The target was a DUF2922 domain-containing protein from Aerococcus.

Target sequence: MPEITQNLELNFKNSLGKSTRITVAKPRLDVSAEEAQTAIEAIAGADAFVTPEGTLVYDQAVSARYVTRQVDELYVAGEADAQA

Starting nanobody binder, numbered sequentially along the chain: EVQLVESGGGLVQPGGSLRLSCAASGRTYSINYMAWYRQAPGKGRELVAGISRGGRTTYADSVKGRFTISRDNAKNTLYLQMNSLRPEDTAVYYCVAVSITPPGPGSPYYNLDFYWGQGTLVTVSS

Predicted complex (target, then binder):
């Protein structure tokens, strides 16, 4: 059976212009574009995400996207047994 | 669970003013961000204004200078002061809240919860 996981990624720039990301595991699979916009803007506007040096970690909203990962295992060591 | 109830909508003449309120109840200590969206008939919802717990605000360009968002954290109430109203401001206005919860020690994953009110109608017409 293939292993399939889906995350919601919220991408930002910090206040120094570097890329940062929040990953939500097991998101609702029906998050609307409006909800995604609200979430990423909520974080970009939140003062709680500042470093001791004064950098806003999630300063500028960049994108929100679903990311799906599928793993098809072709071989696993130690699984020598196939049932008839 | 968080419940949001909007009030303050109504009929107003162009150039008039209204103040919308959104009362939040339930587990309100977890809310990081609140915002107003609006939806005109036949159109999608658009962000109007948002405010963080710390008071940082954002505004859509179409309302900048005319609308003011504010939040009373002690009362868990969000406000939208709408001045110089125009017919194109006619819409159902929705309050939204977002809770952003860190997972736990050693996990990089966050949880997001969205809460929407039922909306309050604003009509700007002669």
């Amino acid at each position: 059976m293939p292993e399939i996981t889906q995350n919601l990624e919220l991408n930002f720039k910090n206040s120094l212009g570097k890329s940062t990301r929040i990953t939500v595991a097991k998101p609702r699979l029906d998050v609307s574009a409006e909800e995604a916009q609200t979430a990423i803007e909520a974080i970009a506007g939140a003062d709680a995400f500042v470093t001791p040096e004064g950098t806003l970690v999630y300063d500028q909203a960049v994108s929100a996207r679903y990311v799906t990962r599928q793993v098809d295992e072709l071989y696993v060591a130690g699984e020598a047994d196939a049932q008839a | 669970e968080v419940q949001l109830v909007e009030s303050g909508g109504g009929l107003v003449q162009p150039g008039g003013s209204l103040r919308l309120s959104c009362a939040a109840s339930g587990r309100t200590y977890s809310i990081n961000y609140m915002a107003w969206y609006r939806q005109a008939p036949g159109k999608g919802r658009e962000l109007v204004a948002g405010i963080s717990r710390g008071g940082r605000t954002t505004y859509a360009d179409s309302v900048k200078g005319r609308f003011t968002i504010s939040r009373d954290n002690a009362k868990n109430t969000l406000y939208l002061q709408m001045n110089s109203l125009r017919p194109e401001d006619t819409a159902v206005y929705y309050c939204v809240a977002v809770s952003i919860t860190p997972p736990g020690p050693g996990s990089p994953y966050y949880n997001l919860d969205f809460y929407w009110g039922q909306g309050t109608l604003v009509t700007v017409s002669s």

All structures and effects on binding came from computational prediction, not from laboratory measurement.

## Variant 1

The starting design, the current lead at the outset, received R56M and F114R. Binder R56 in CDR2 had rested against target G45, and binder F114 in CDR3 against target V31, E35 and A39. The variant was predicted to associate with the target less readily than the current lead. No reliable bound structure emerged, although replacing a ring beside valine and alanine with a charged group plausibly cost hydrophobic packing.

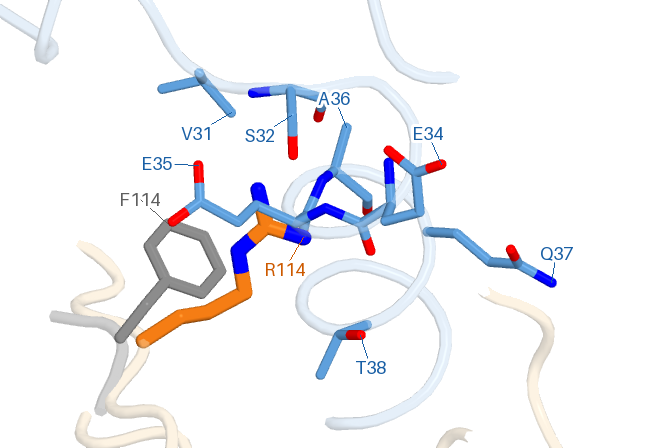
F114R overlaid on the current lead's pose near target V31, E35 and T38, with the old side chain gray, the new one orange and target residues blue. In every panel, a dashed line is a polar contact in that particular model; some don't hold up in repeat predictions, and the text doesn't count them.

## Variant 2

Y110W was paired with F114R. Binder Y110 had leaned on target I22 and shared a backbone hydrogen bond with target T23. Carrying both mutations, the binder was expected to attach less firmly than the current lead. Its placement was uncertain, and with F114R present again, the larger tryptophan ring could not be judged separately.

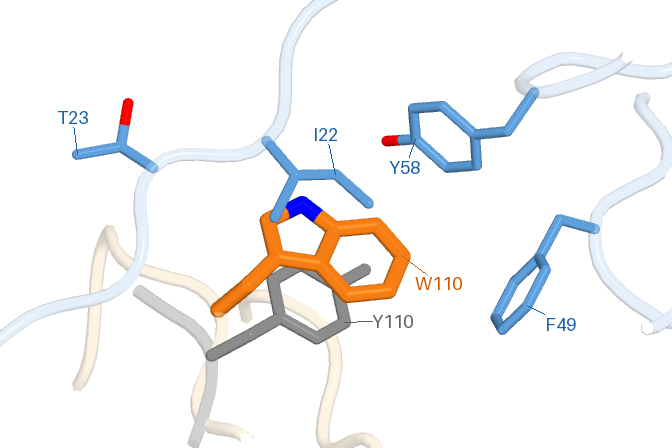
Y110W beside target I22, T23, F49 and Y58.

## Variant 3

This variant combined Y33Q, S52F and G54A. Binder Y33 in CDR1 had covered T38, E41 and A42 on a target helix, while binder S52 and G54 had no consistent partners. It was dropped, with predicted binding worse than the current lead's. The complex could not be modelled with confidence, but glutamine may have covered the helix less well than a flat ring.

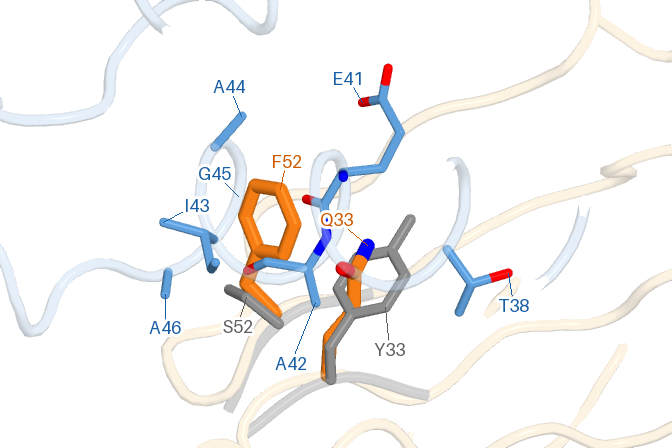
Y33Q and S52F overlaid on the current lead's pose near target T38, E41, A42 and G45.

## Variant 4

Y110F, which removed a hydroxyl from the ring touching target I22, came with F114R, at the site facing target V31, E35 and A39. In predicted binding, the variant underperformed the current lead. It gave no dependable pose. F114R had now accompanied a loss with three different partners, making it the likeliest cause, although it was never tested alone.

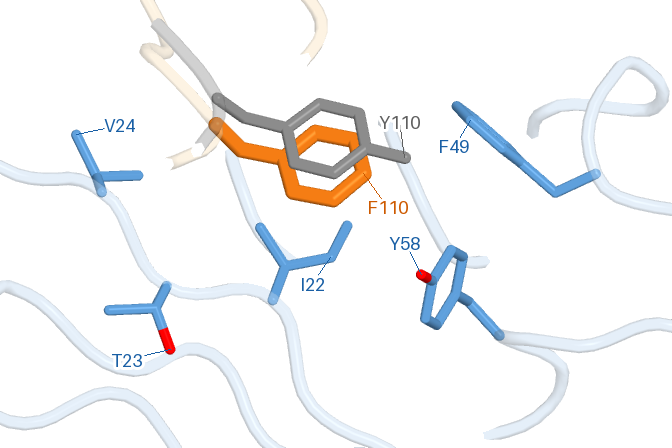
Y110F overlaid on the current lead's pose near target I22, T23 and F49.

## Variant 5

Y33Q and Y109Q replaced two binder tyrosines, the first lying against target T38, E41 and A42, the second against target T23 and A25. The variant was predicted to associate less readily than the current lead. Its contacts were unresolved. Exchanging two broad rings for flexible amides may have reduced the surface buried on binding.

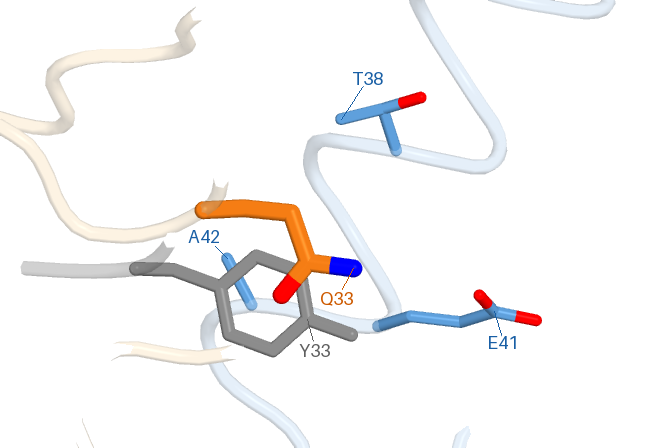
Y33Q beside target T38, E41 and A42.

## Variant 6

V98T and Y109W both altered CDR3. Binder V98 had touched target T38, A39 and A42, and binder Y109 had touched target T23 and A25. With these mutations, the binder was expected to attach less firmly than the current lead. No clear binding mode emerged. Threonine resembles valine in shape, but burying its hydroxyl may have been costly, and the tryptophan could also have contributed.

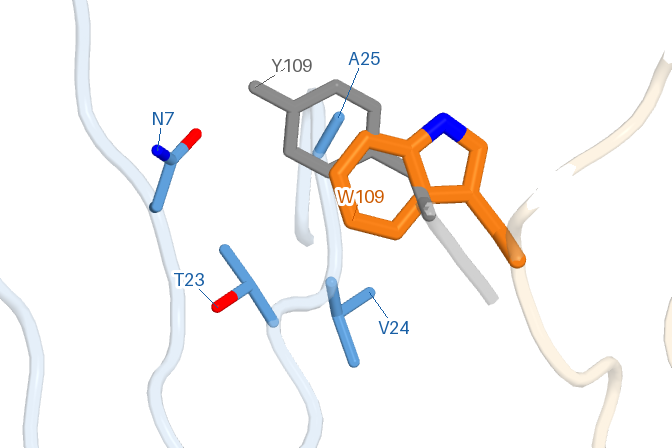
Y109W beside target N7, T23, V24 and A25.

## Variant 7

S52F and R56E changed CDR2, where binder S52 had no regular contact and binder R56 lay against target G45. The variant was set aside, as its computed binding was worse than the current lead's. Without a trustworthy structure, neither crowding by the phenylalanine nor repulsion between the glutamate and nearby target acids could be ruled out.

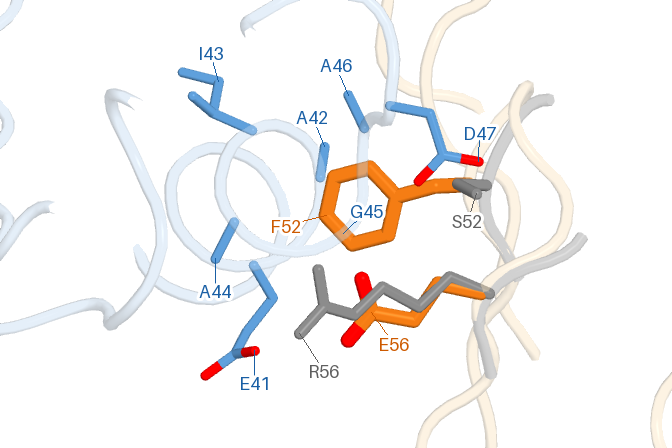
R56E and S52F overlaid on the current lead's pose near target E41, G45 and D47.

## Variant 8

Y33E replaced the ring facing target T38, E41 and A42, and G55A changed a binder residue with no steady partner. Predicted binding fell short of the current lead's. The bound arrangement was uncertain, but a carboxylate at binder position 33 could have been repelled by target E41.

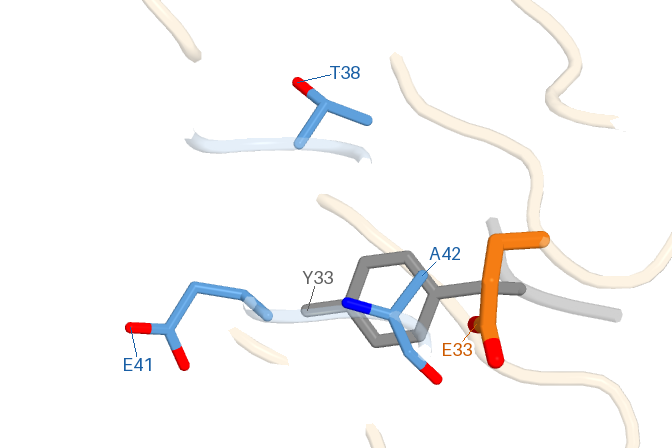
Y33E beside target T38, E41 and A42.

## Variant 9

G55Q, R56S and Y110L came together. Binder G55 had made no lasting contact, R56 had met target G45, and Y110 had engaged target I22 and T23. The variant was predicted to associate less readily than the current lead. It could not be placed reliably, so the cause stayed open among a less flexible CDR2, the missing arginine and the missing ring.

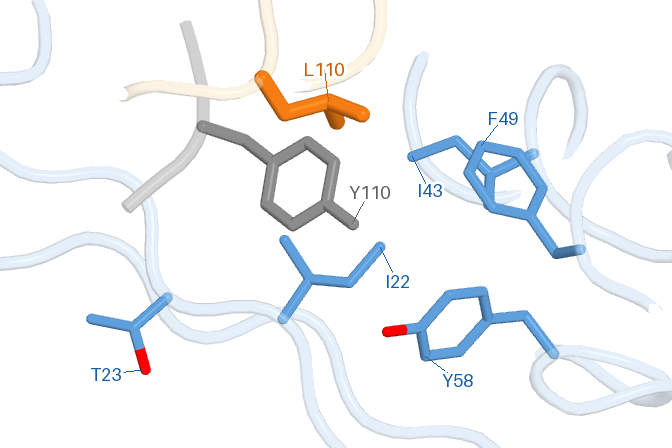
Y110L beside target I22, T23, I43 and F49.

## Variant 10

G54N changed a binder glycine without a consistent contact, and Y109I replaced the ring against target T23 and A25. Carrying this pair, the binder was expected to hold the target less firmly than the current lead. There were no dependable contacts to explain why. Glycine permits unusual backbone angles and isoleucine restricts them, so either mutation might have reshaped a loop.

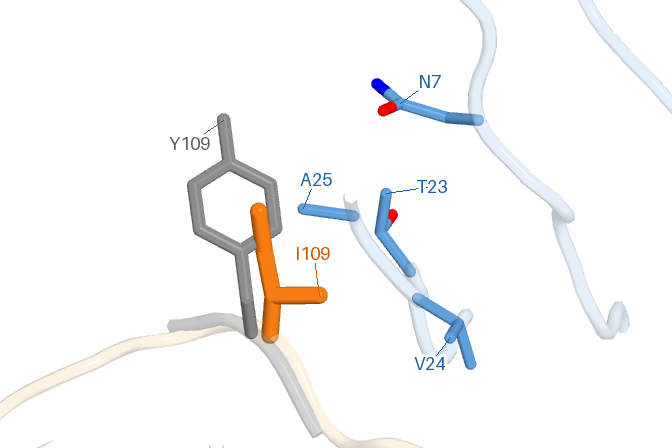
Y109I overlaid on the current lead's pose near target N7, T23 and A25.

## Variant 11

This variant combined Y33R, T58S and Y110F. Binder Y33 had covered target T38, E41 and A42, binder T58 had no steady partner, and binder Y110 had engaged target I22 and T23. It was a keeper: predicted to bind better than the starting design, it became the current lead.

Binder R33 preserved the tyrosine's contacts and added a salt bridge to target E41. Binder S58 hydrogen-bonded to that same glutamate, and the unchanged binder S52 to its backbone. Binder F110 retained the earlier contacts and also reached target F49. Arginine probably suited the helix because its long stem could pack while its tip paired with the acid, a charge match that neither glutamine nor glutamate offered. Still, no single mutation could be given the credit.

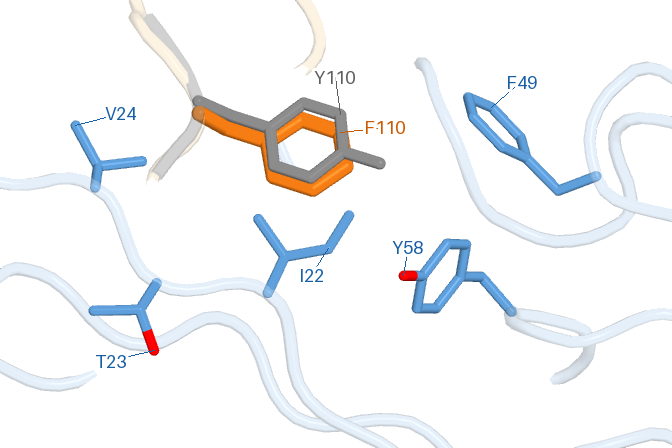
Y110F beside target I22, T23, F49 and Y58.

## Variant 12

V98Y, Y109R and F110R changed three CDR3 residues. The valine had touched target T38 and A39, the tyrosine target T23 and A25, and the phenylalanine target I22, F49 and the T23 backbone. In predicted binding, the variant underperformed the current lead by a wide margin. No credible complex emerged. Tyrosine may have been too bulky against the helix, and arginine a poor match for hydrophobic target I22 and F49.

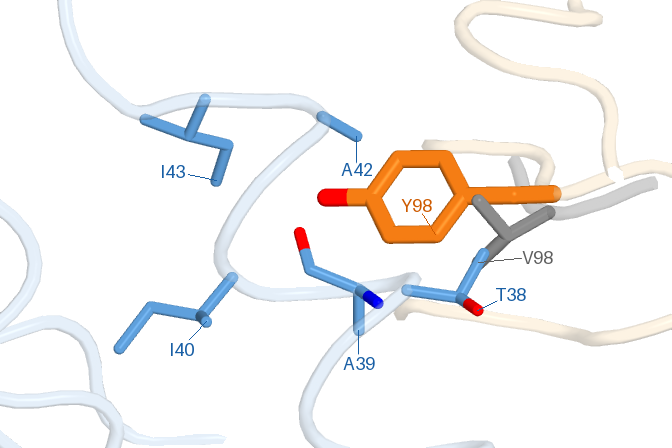
V98Y overlaid on the current lead's pose near target T38, A39 and A42.

## Variant 13

I100L was paired with P108S. Binder I100 had contacted target A39 and I43, while binder P108 had no regular partner. The variant was predicted to associate more readily than the current lead, and both mutations were carried forward.

Binder L100 touched target L10 and I43, binder S108 grazed target T23, and binder L112 lost its contact with target A39. Leucine branches farther from the backbone than isoleucine, which may have fitted this hydrophobic patch better. Removing the proline may equally have helped by freeing the loop.

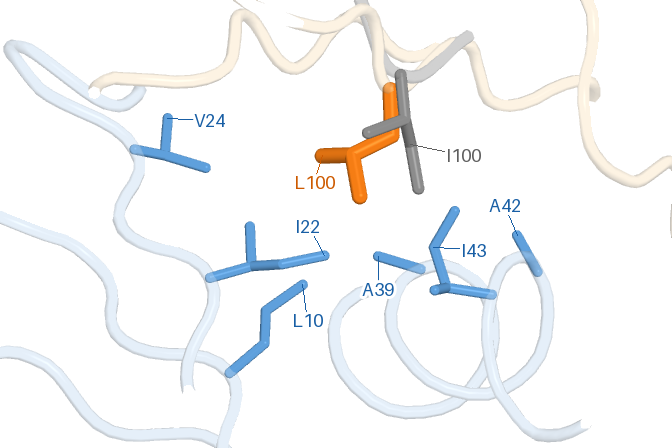
I100L beside target L10, I22, A39 and I43.

## Variant 14

The mutations were R56I and V98D. In the current lead, binder R56 hydrogen-bonded to the backbone of target A44, and binder V98 sat against target T38 and A39. Carrying both changes, the binder was expected to attach far less firmly. Its pose was unresolved, but isoleucine's side chain cannot donate a hydrogen bond, and burying aspartate against the helix would probably have been costly.

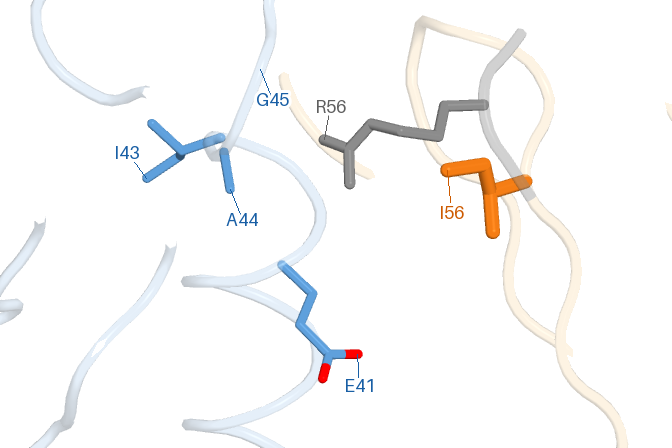
R56I beside target E41, I43, A44 and G45.

## Variant 15

G54N returned alongside Y109T. Binder G54 still lacked a steady contact, and binder Y109 lay against target T23 and A25. The variant was dropped, with predicted binding far worse than the current lead's.

Binder T109 kept both contacts, N54 brushed target A46, and binder L112 regained target A39. Elsewhere, binder Y37 lost its hydrogen bond to the target E35 backbone, binder L47 its packing against target E34, and binder S58 its hydrogen bond to target E41. These losses suggested that the binder had shifted along the helix, perhaps because CDR2 changed shape without its glycine.

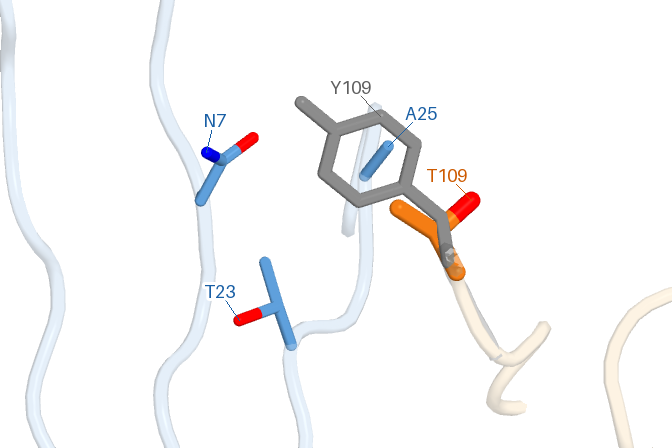
Y109T beside target N7, T23 and A25.

## Variant 16

A35Q enlarged a binder residue that had only skimmed target T38, and F114E replaced the ring against target V31, E35 and A39. Computed binding fell far below the current lead's. No reliable structure was obtained. The glutamine may have lacked room, while the glutamate probably sacrificed packing and brought a like charge toward target E35.

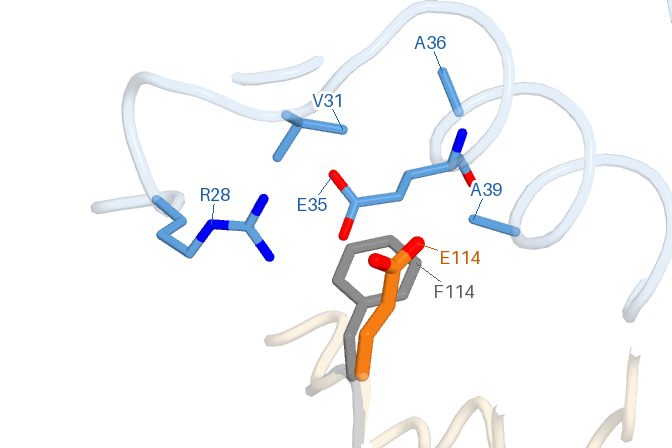
F114E overlaid on the current lead's pose near target R28, V31, E35 and A39.

## Variant 17

S52T and R56H altered binder residues that had hydrogen-bonded to the target backbone at E41 and A44, respectively. The variant was predicted to associate far less readily than the current lead. Its contacts could not be assigned. Hydrogen bonds depend on distance and angle, so threonine's extra methyl or histidine's shorter reach might have disrupted them.

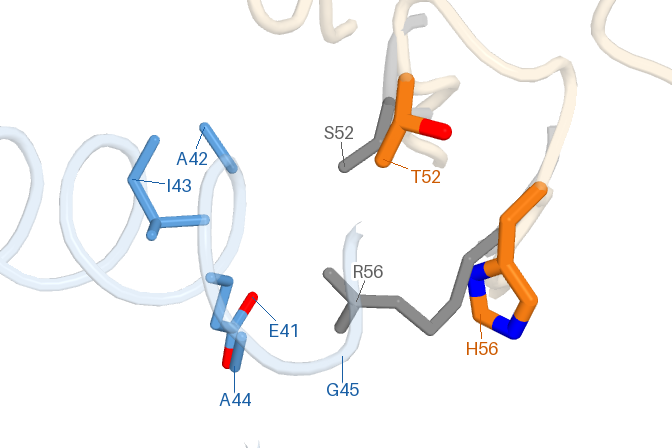
R56H and S52T beside target E41, A42, A44 and G45.

## Variant 18

R56N, F110W and F114D were combined. The arginine had bonded to the target A44 backbone, binder F110 had engaged target I22 and T23, and binder F114 had covered target V31, E35 and A39. With all three mutations, the binder was expected to attach far less firmly than the current lead. The pose was uncertain and the causes inseparable, but the result matched the other losses involving a charge at binder position 114.

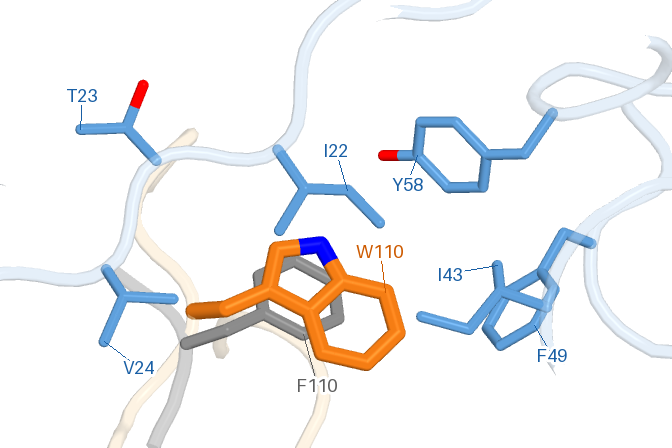
F110W beside target I22, T23, I43 and F49.

## Variant 19

P103L was paired with Y109T. Binder P103 had no consistent contact, and binder Y109 had rested on target T23 and A25. This variant was kept, with predicted binding far better than the current lead's.

Binder L103 only grazed target A25, and binder T109 packed against that same alanine. New backbone-to-backbone hydrogen bonds joined binder S108 to target T23 and binder F110 to target A25. Binder L112 recovered target A39, while binder R33 lost target T38. CDR3 appeared to have settled along the edge of the target strand, as neighbouring strands do in a sheet. Because Y109T had also appeared in a large loss, its companion mutation evidently mattered, but P103L was never tested alone.

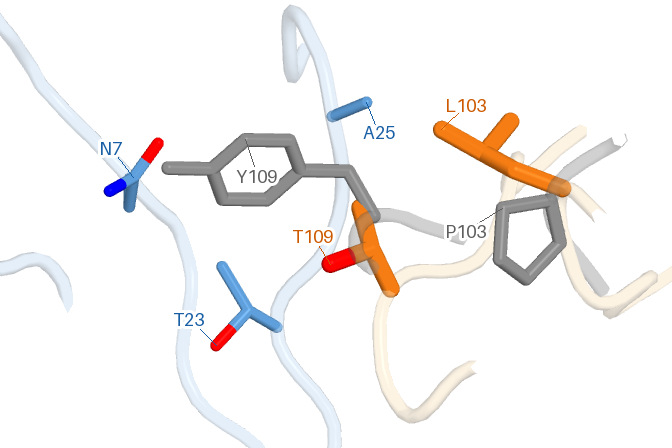
Y109T and P103L beside target N7, T23 and A25.

## What the predictions favored

Variant 19 was the best design overall, carrying Y33R, T58S, I100L, P103L, P108S, Y109T and Y110F. It was predicted to bind far better than the starting design, with a confidently modelled interface.

Final sequence: EVQLVESGGGLVQPGGSLRLSCAASGRTYSINRMAWYRQAPGKGRELVAGISRGGRTSYADSVKGRFTISRDNAKNTLYLQMNSLRPEDTAVYYCVAVSLTPLGPGSSTFNLDFYWGQGTLVTVSS

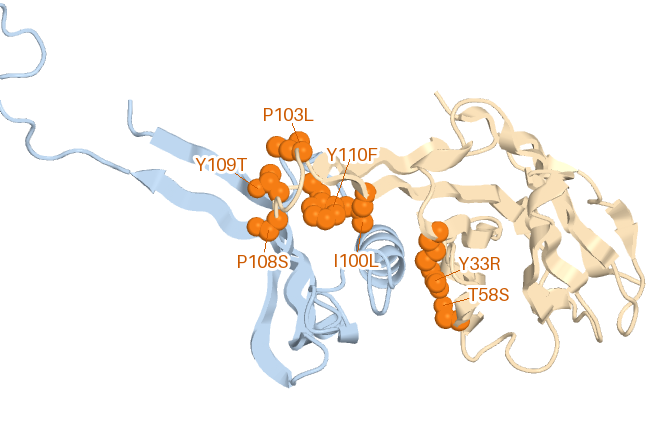
The whole final complex, with the target pale blue, the binder pale orange and side chains that differ from the start as orange spheres.

Around target E41, the predictions favored positive charge and hydrogen-bond donors. Binder R33 supplied the salt bridge, the small serines at binder positions 52 and 58 added hydrogen bonds, and the long binder R56 reached the backbone of target E41 and A44. Binder framework residues Y37, L47 and W116, never varied, held the same helix around target E34 to T38.

The hydrophobic surface favored nonpolar CDR3 side chains: compact V98 against target T38 and A39, L100 against target L10, A39 and I43, F110 against target I22 and F49, L112 against target V24 and A39, and F114 against target V31 and its neighbours. Target T23 and A25 favored backbone pairing with binder positions 108 and 110, which was most extensive in the loop carrying L103, S108 and T109.

The predictions disfavored variants with a charge at binder position 114, polar or bulky residues at 98, glutamine or glutamate at 33, or replacements of binder S52, G54, G55 or R56. Each came with other mutations, so these cautions remained inferences. Overall, the favored binder kept its hydrophobic contacts nonpolar, paired its backbone with the target strand, and placed positive charge where target E41 could meet it.